# Minibinder design against a Paenibacillus DUF7660 protein

A glutamate closes the modelled chain of the target, a DUF7660 family protein from an unclassified Paenibacillus. It follows a pair of tyrosines, at a site that combines aromatic and acidic residues.

Target sequence: MGKPNDLIDHIKTKEDFIQFVSLLRDNLAHKPEEWENRALADYFDAIESWMQDMDGFYQNQNKETPADASWQLFASILMAAKYYE

Starting binder, 64 residues: SPADHFGGPAQAIMRDAVRELRATRDPERQREIVSRLFAATRGLLSPPQRAVKERKVRRVLAAQ

Predicted starting complex, target first:
Amino acid sequence: MGKPNDLIDHIKTKEDFIQFVSLLRDNLAHKPEEWENRALADYFDAIESWMQDMDGFYQNQNKETPADASWQLFASILMAAKYYE
Amino acid sequence: SPADHFGGPAQAIMRDAVRELRATRDPERQREIVSRLFAATRGLLSPPQRAVKERKVRRVLAAQ
Repeated sequence: MGKPNDLIDHIKTKEDFIQFVSLLRDNLAHKPEEWENRALADYFDAIESWMQDMDGFYQNQNKETPADASWQLFASILMAAKYYE
Repeated sequence: SPADHFGGPAQAIMRDAVRELRATRDPERQREIVSRLFAATRGLLSPPQRAVKERKVRRVLAAQ
């Protein structure tokens, strides 16, 4: 509910990720105007494009791009695809 | 904002163009918006990124 990274920073486990997905689904249902990518095809295109660009996202935060997949990375991808254009 | 945080180099340009496209059904106006969008993003988008934006524009127009 606060800053975009606050929720994602707390994701550590599979159970955290499942809860995140539920919140994201509810957000789409209740606040579709927040979503730049509302069609499923747009959402998948955004996933692809954001992942091609993700080094910039981490560099802007003075962080290294994660070397390995994680529940937190998956959540970042899903949240980014909501907005990315 | 969250869109600025997660967005790409063309984020604001794309958002504004899509909003304009959804607000008009005049084909001449739509062509002007699309032309302006891709002129304004020249140099900001790689070829695969441009292809993605082109697909989104087509989907927005088809939904009119």

The binder's first helix met the target around F57 and Y83, its second reached the terminal E85, and its fourth faced D42, D45 and D53. Each variant made one binder replacement in the current lead, the best design up to that point. All structures and binding outcomes here were computed rather than measured in an experiment.

## 1. F6Q

Binder F6, in the first helix, sat among target P4, F57, M79, A80 and Y83. Glutamine ranked worse, and the variant could not be placed reliably. A flexible, polar side chain probably suited this largely nonpolar pocket poorly.

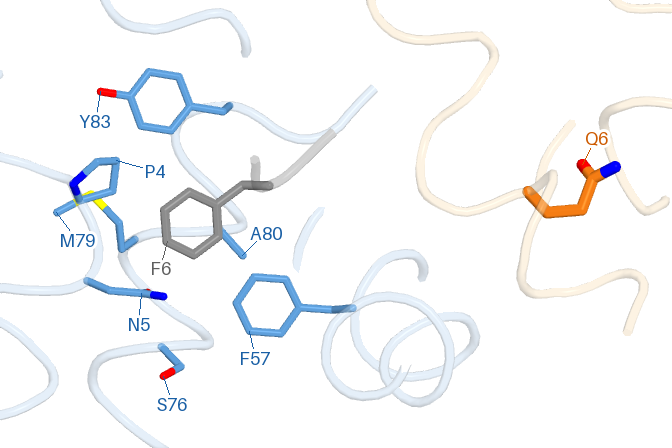
F6Q laid onto the earlier pose near F57, M79 and Y83, with the old side chain gray, the new one orange and target residues blue. Here and below, any dashes link polar atoms that lie close in one sampled model; some don't hold up in repeat predictions, and the text doesn't count them.

## 2. H5W

Neighbouring H5 hydrogen-bonded to target N5 and rested against N5, F57 and Q61. Tryptophan was predicted to be harmless but no improvement, so histidine stayed. The larger ring kept the packing without the hydrogen bond, suggesting that this bond was dispensable.

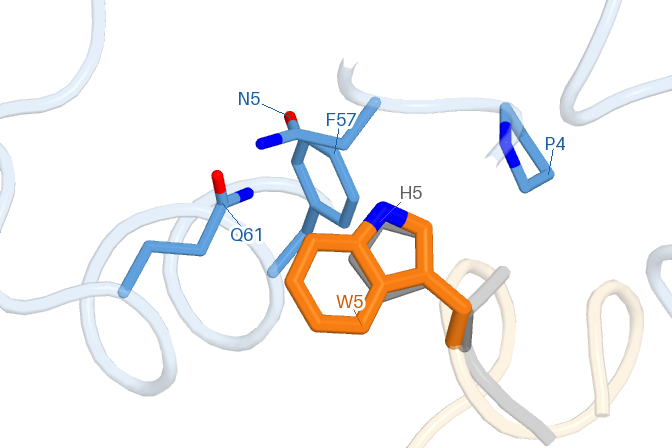
H5W beside target N5, F57 and Q61.

## 3. K56N

K56, in the fourth helix, formed a salt bridge with target E85, hydrogen-bonded to N37 and the E36 backbone, and touched D42. The asparagine variant underperformed in silico and had no dependable pose. Short and neutral, asparagine probably could not replace lysine's reach and charge among these acids.

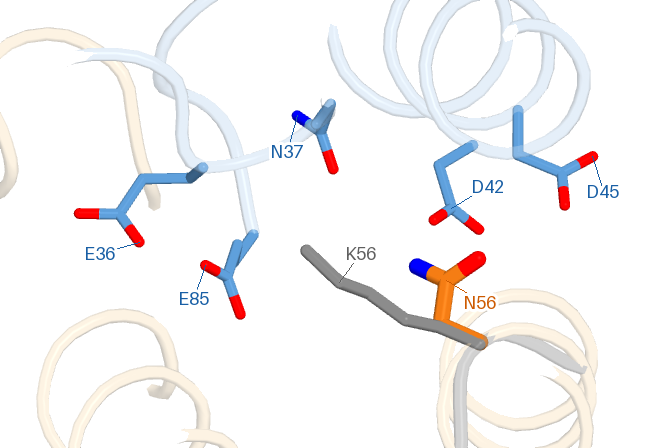
K56N laid onto the earlier pose near target E36, N37, D42 and E85.

## 4. F6Y

This replacement added a hydroxyl to the ring lying against target F57, M79 and A80. It was predicted to bind far better and became the current lead. Y6 kept those neighbours and gained a hydrogen bond to target N5 and a backbone hydrogen bond with W50. Tyrosine likely satisfied polar groups while still filling the pocket.

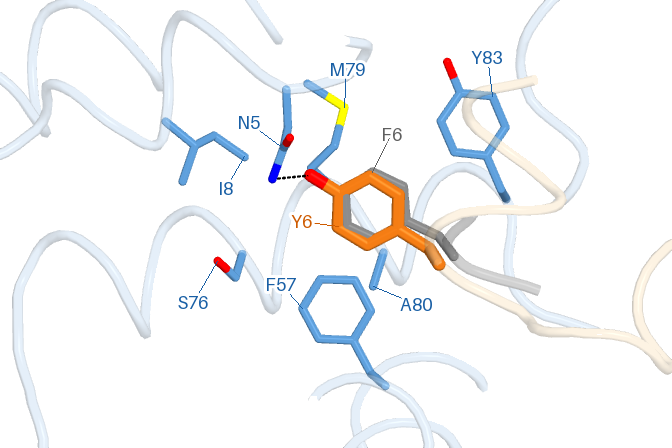
F6Y among target N5, F57, M79, A80 and Y83.

## 5. V52I

In the current lead, V52 of the fourth helix touched target S49. Isoleucine ranked better and was carried forward with Y6. Its extra carbon extended the packing to target Q52 and D53, while binder R55 traded a hydrogen bond to Q52 for salt bridges with D45 and E48. A snugger fit, the rearranged arginine, or both may explain the gain.

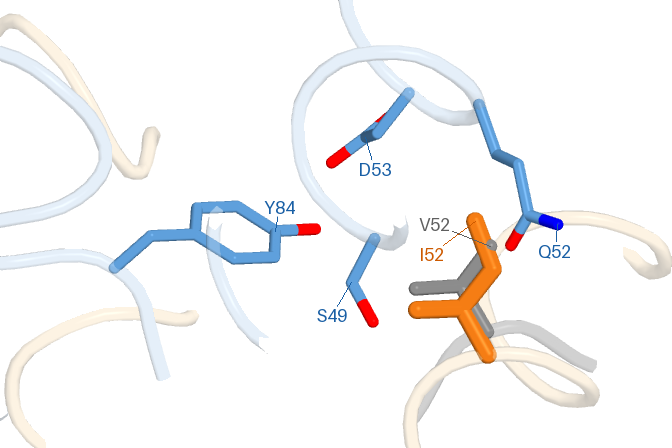
V52I against target S49, Q52 and D53.

## 6. P2D

P2, at the start of the first helix, leaned on target Y83. The aspartate variant ranked about the same and was not adopted. D2 touched Y83 and also N5, so this peripheral contact apparently did not require proline.

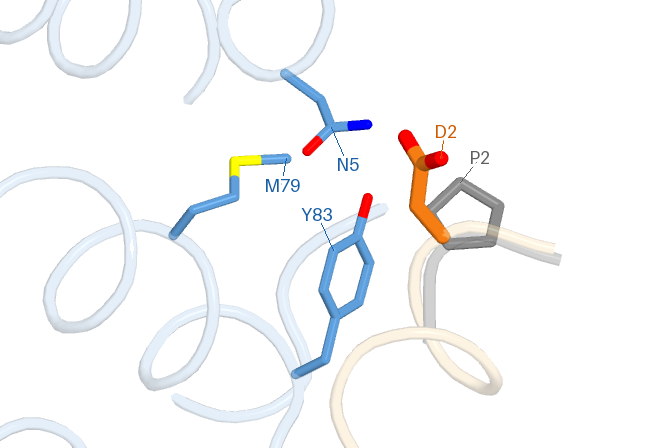
P2D near target N5 and Y83.

## 7. R55I

R55, in the fourth helix, paired with target D45 and E48 and hydrogen-bonded to S49. Isoleucine was predicted to be very harmful. It made no lasting contact, and binder R59 lost its salt bridge to D42 while gaining one to E48. Removing a long, positive side chain probably left this acidic stretch poorly matched.

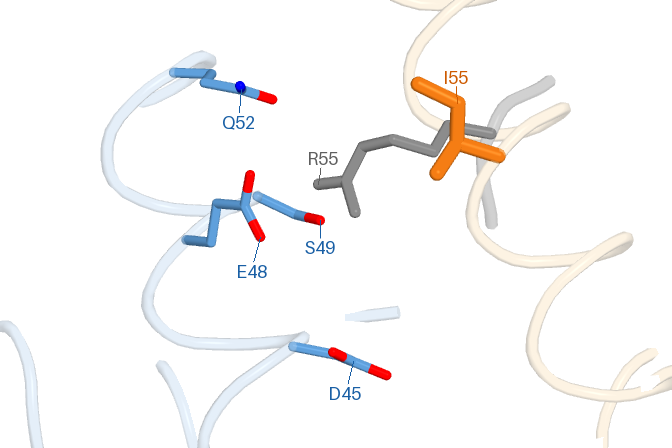
R55I facing target D45, E48 and S49.

## 8. I52D

Binder I52 lay across target S49, Q52 and D53. With aspartate there, the design was predicted to bind far worse. D52 hydrogen-bonded to S49 but brought its negative charge close to target D53. Repulsion and lost packing likely outweighed the new bond.

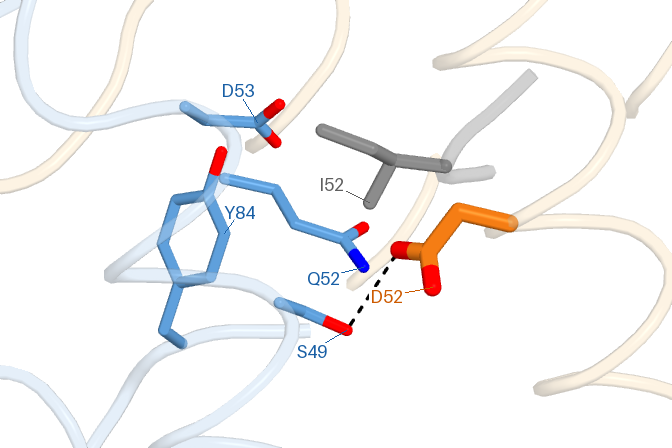
I52D beside target S49, Q52 and D53.

## 9. Y6F

Y6 filled the pocket of target F57, M79, A80 and Y83, hydrogen-bonding to N5 and making a backbone bond with W50. Restoring phenylalanine, now alongside I52, ranked far worse. The pocket packing and the W50 bond survived, but the N5 bond did not. This supported the hydroxyl as the source of tyrosine's advantage.

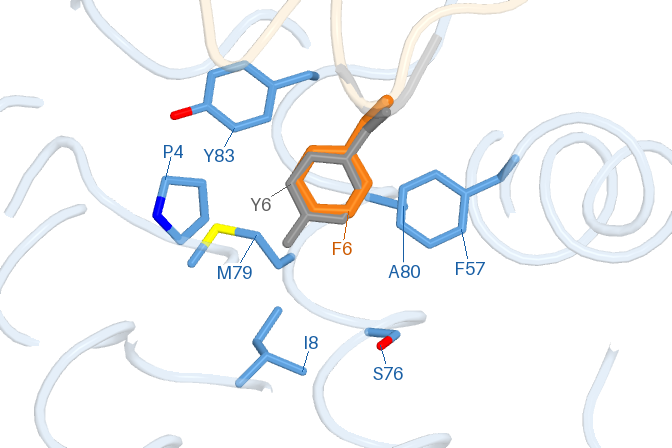
Y6F among target F57, M79, A80 and Y83.

## 10. V18N

V18, in the second helix, only grazed target E85. The asparagine variant greatly underperformed in silico. N18 hydrogen-bonded to E85, but the binder shifted and Y6 lost its bonds with target N5 and W50. The local gain seemed to come at the expense of a more valuable fit elsewhere.

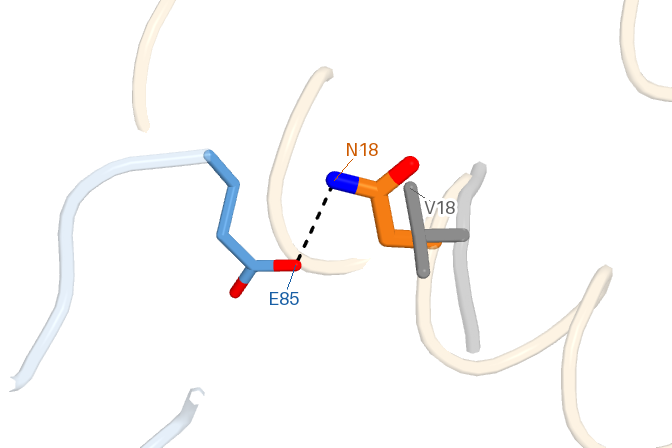
V18N next to target E85.

## 11. R22Y

R22, further along the second helix, formed a salt bridge with target D42. Tyrosine ranked far worse. It found no steady partner, and binder I52 slipped off target Q52 and D53. Losing the charge pair may have loosened the neighbouring interface.

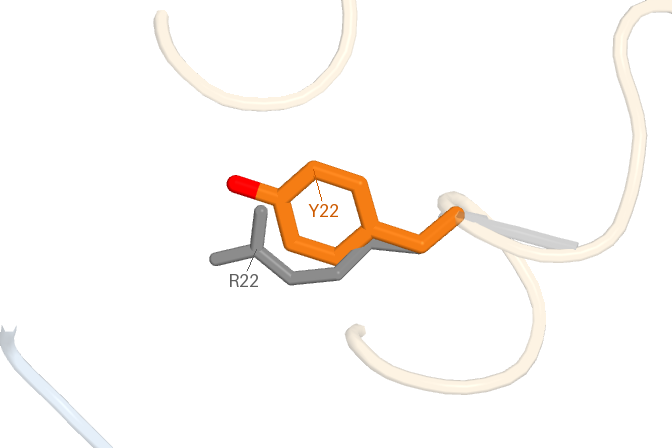
R22Y with the old binder laid onto the new pose and no target residue near enough to draw.

## 12. R55P

Proline replaced the arginine that engaged target D45, E48 and S49. The change was predicted to be very harmful, and no trustworthy pose emerged. Besides removing the charge, proline may have distorted the fourth helix, since it cannot donate a backbone hydrogen bond.

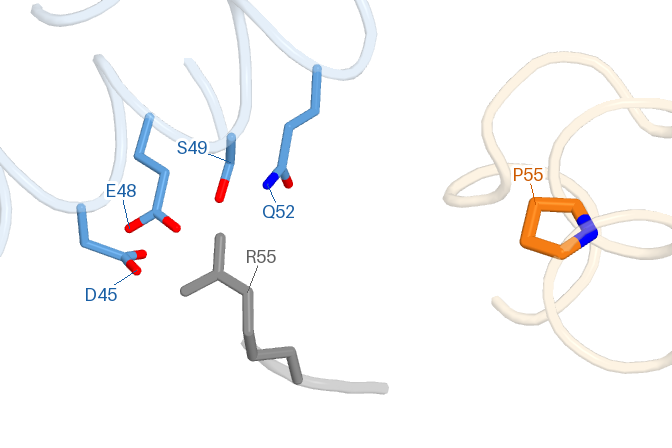
R55P laid onto the earlier pose near target D45, E48 and S49.

## 13. R22P

The arginine paired with target D42 was exchanged for proline. This variant was predicted to bind far worse. P22 made no persistent contact, and binder Y6 lost its backbone bond with target W50. As with tyrosine, the missing salt bridge was a likely cause, perhaps compounded by helix strain.

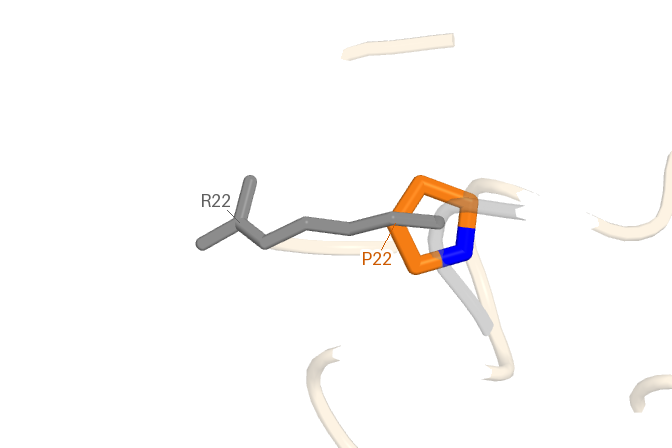
R22P with the old binder laid onto the new pose and no target residue within drawing range.

## 14. Y6L

Leucine took the place of the tyrosine that bonded to target N5 and packed against F57, M79, A80 and Y83. It underperformed in silico by a wide margin. The binder moved, leaving L6 against A80 and Y84 with the W50 backbone bond intact. Hydrophobicity alone appeared insufficient without the ring and hydroxyl.

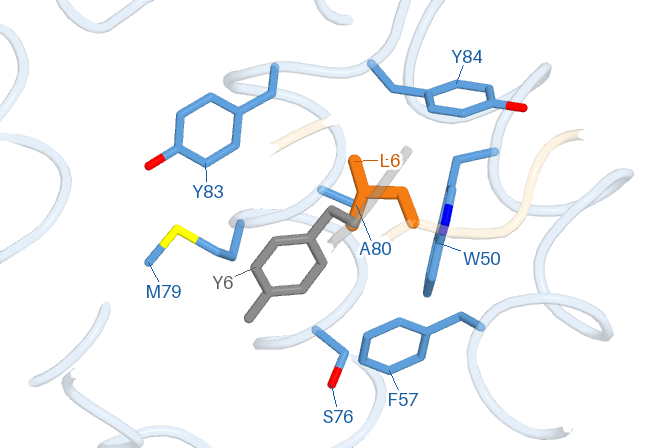
L6 of the Y6L variant among target W50, F57, A80 and Y84.

## 15. M14Y

M14, in the second helix, rested on target E85. Tyrosine ranked far worse. Y14 hardly reached E85, and binder K53 lost its hydrogen bond to target Y84. A rigid ring may have fitted less well than flexible methionine, though these small contact changes did not explain so large a drop.

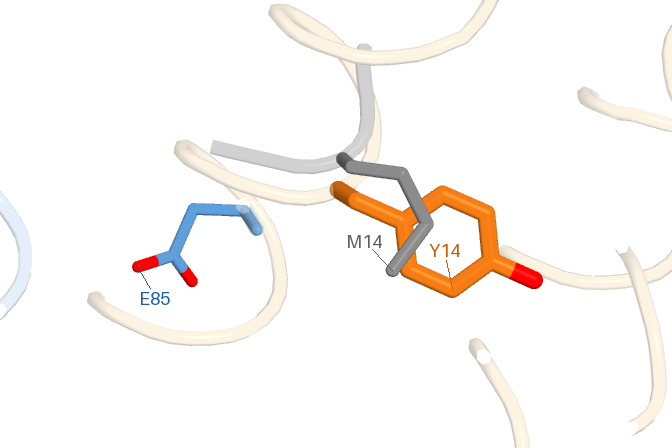
M14Y beside target E85.

## 16. R55T

Threonine replaced R55, the partner of target D45, E48 and S49. It was predicted to be harmful. T55 kept no stable contact, and binder R59 again exchanged target D42 for E48. Polarity without length or positive charge seemed inadequate.

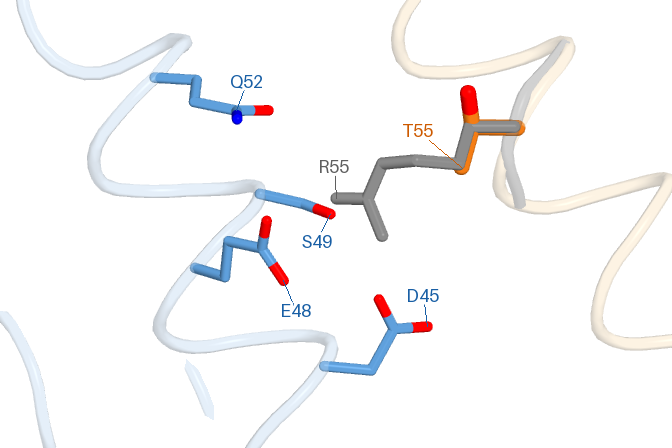
R55T facing target D45, E48 and S49.

## The resulting design

The best design combined F6Y and V52I. It ranked far better than the start, and its interface was predicted with confidence.

Final sequence: SPADHYGGPAQAIMRDAVRELRATRDPERQREIVSRLFAATRGLLSPPQRAIKERKVRRVLAAQ

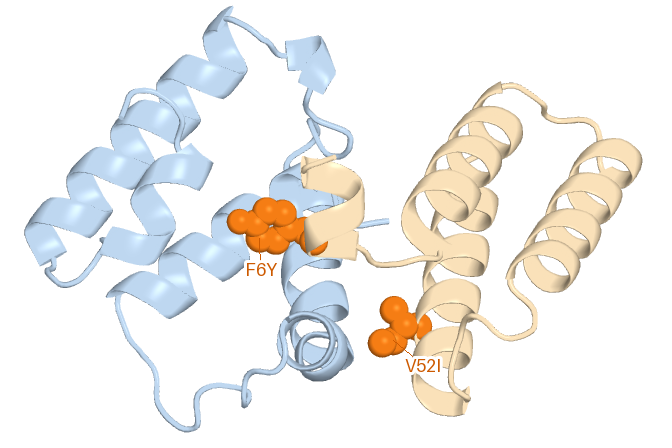
The final complex, with the target pale blue, the binder pale orange and the side chains changed from the start as orange spheres.

## What the target wants

The predictions favored tyrosine at binder position 6, with its ring against target F57, M79, A80 and Y83 and a hydrogen bond to N5. Phenylalanine, leucine and glutamine all fell short. At position 52 they favored isoleucine, a nonpolar side chain able to span target S49, Q52 and D53.

Along the acidic face, they favored long, positive side chains: binder R22 for target D42, R55 for D45 and E48, and K56 for D45 and E85. Binder R59 also paired with D42 and D45 but was never varied. Near E85, methionine at 14 and valine at 18 were preferred to the alternatives tried, whereas positions 2 and 5 each tolerated a replacement.

The predictions argued against neutralizing the basic residues, placing an acid beside target D53, putting proline at 22 or 55, and adding a hydrogen bond that disturbs the fit of Y6.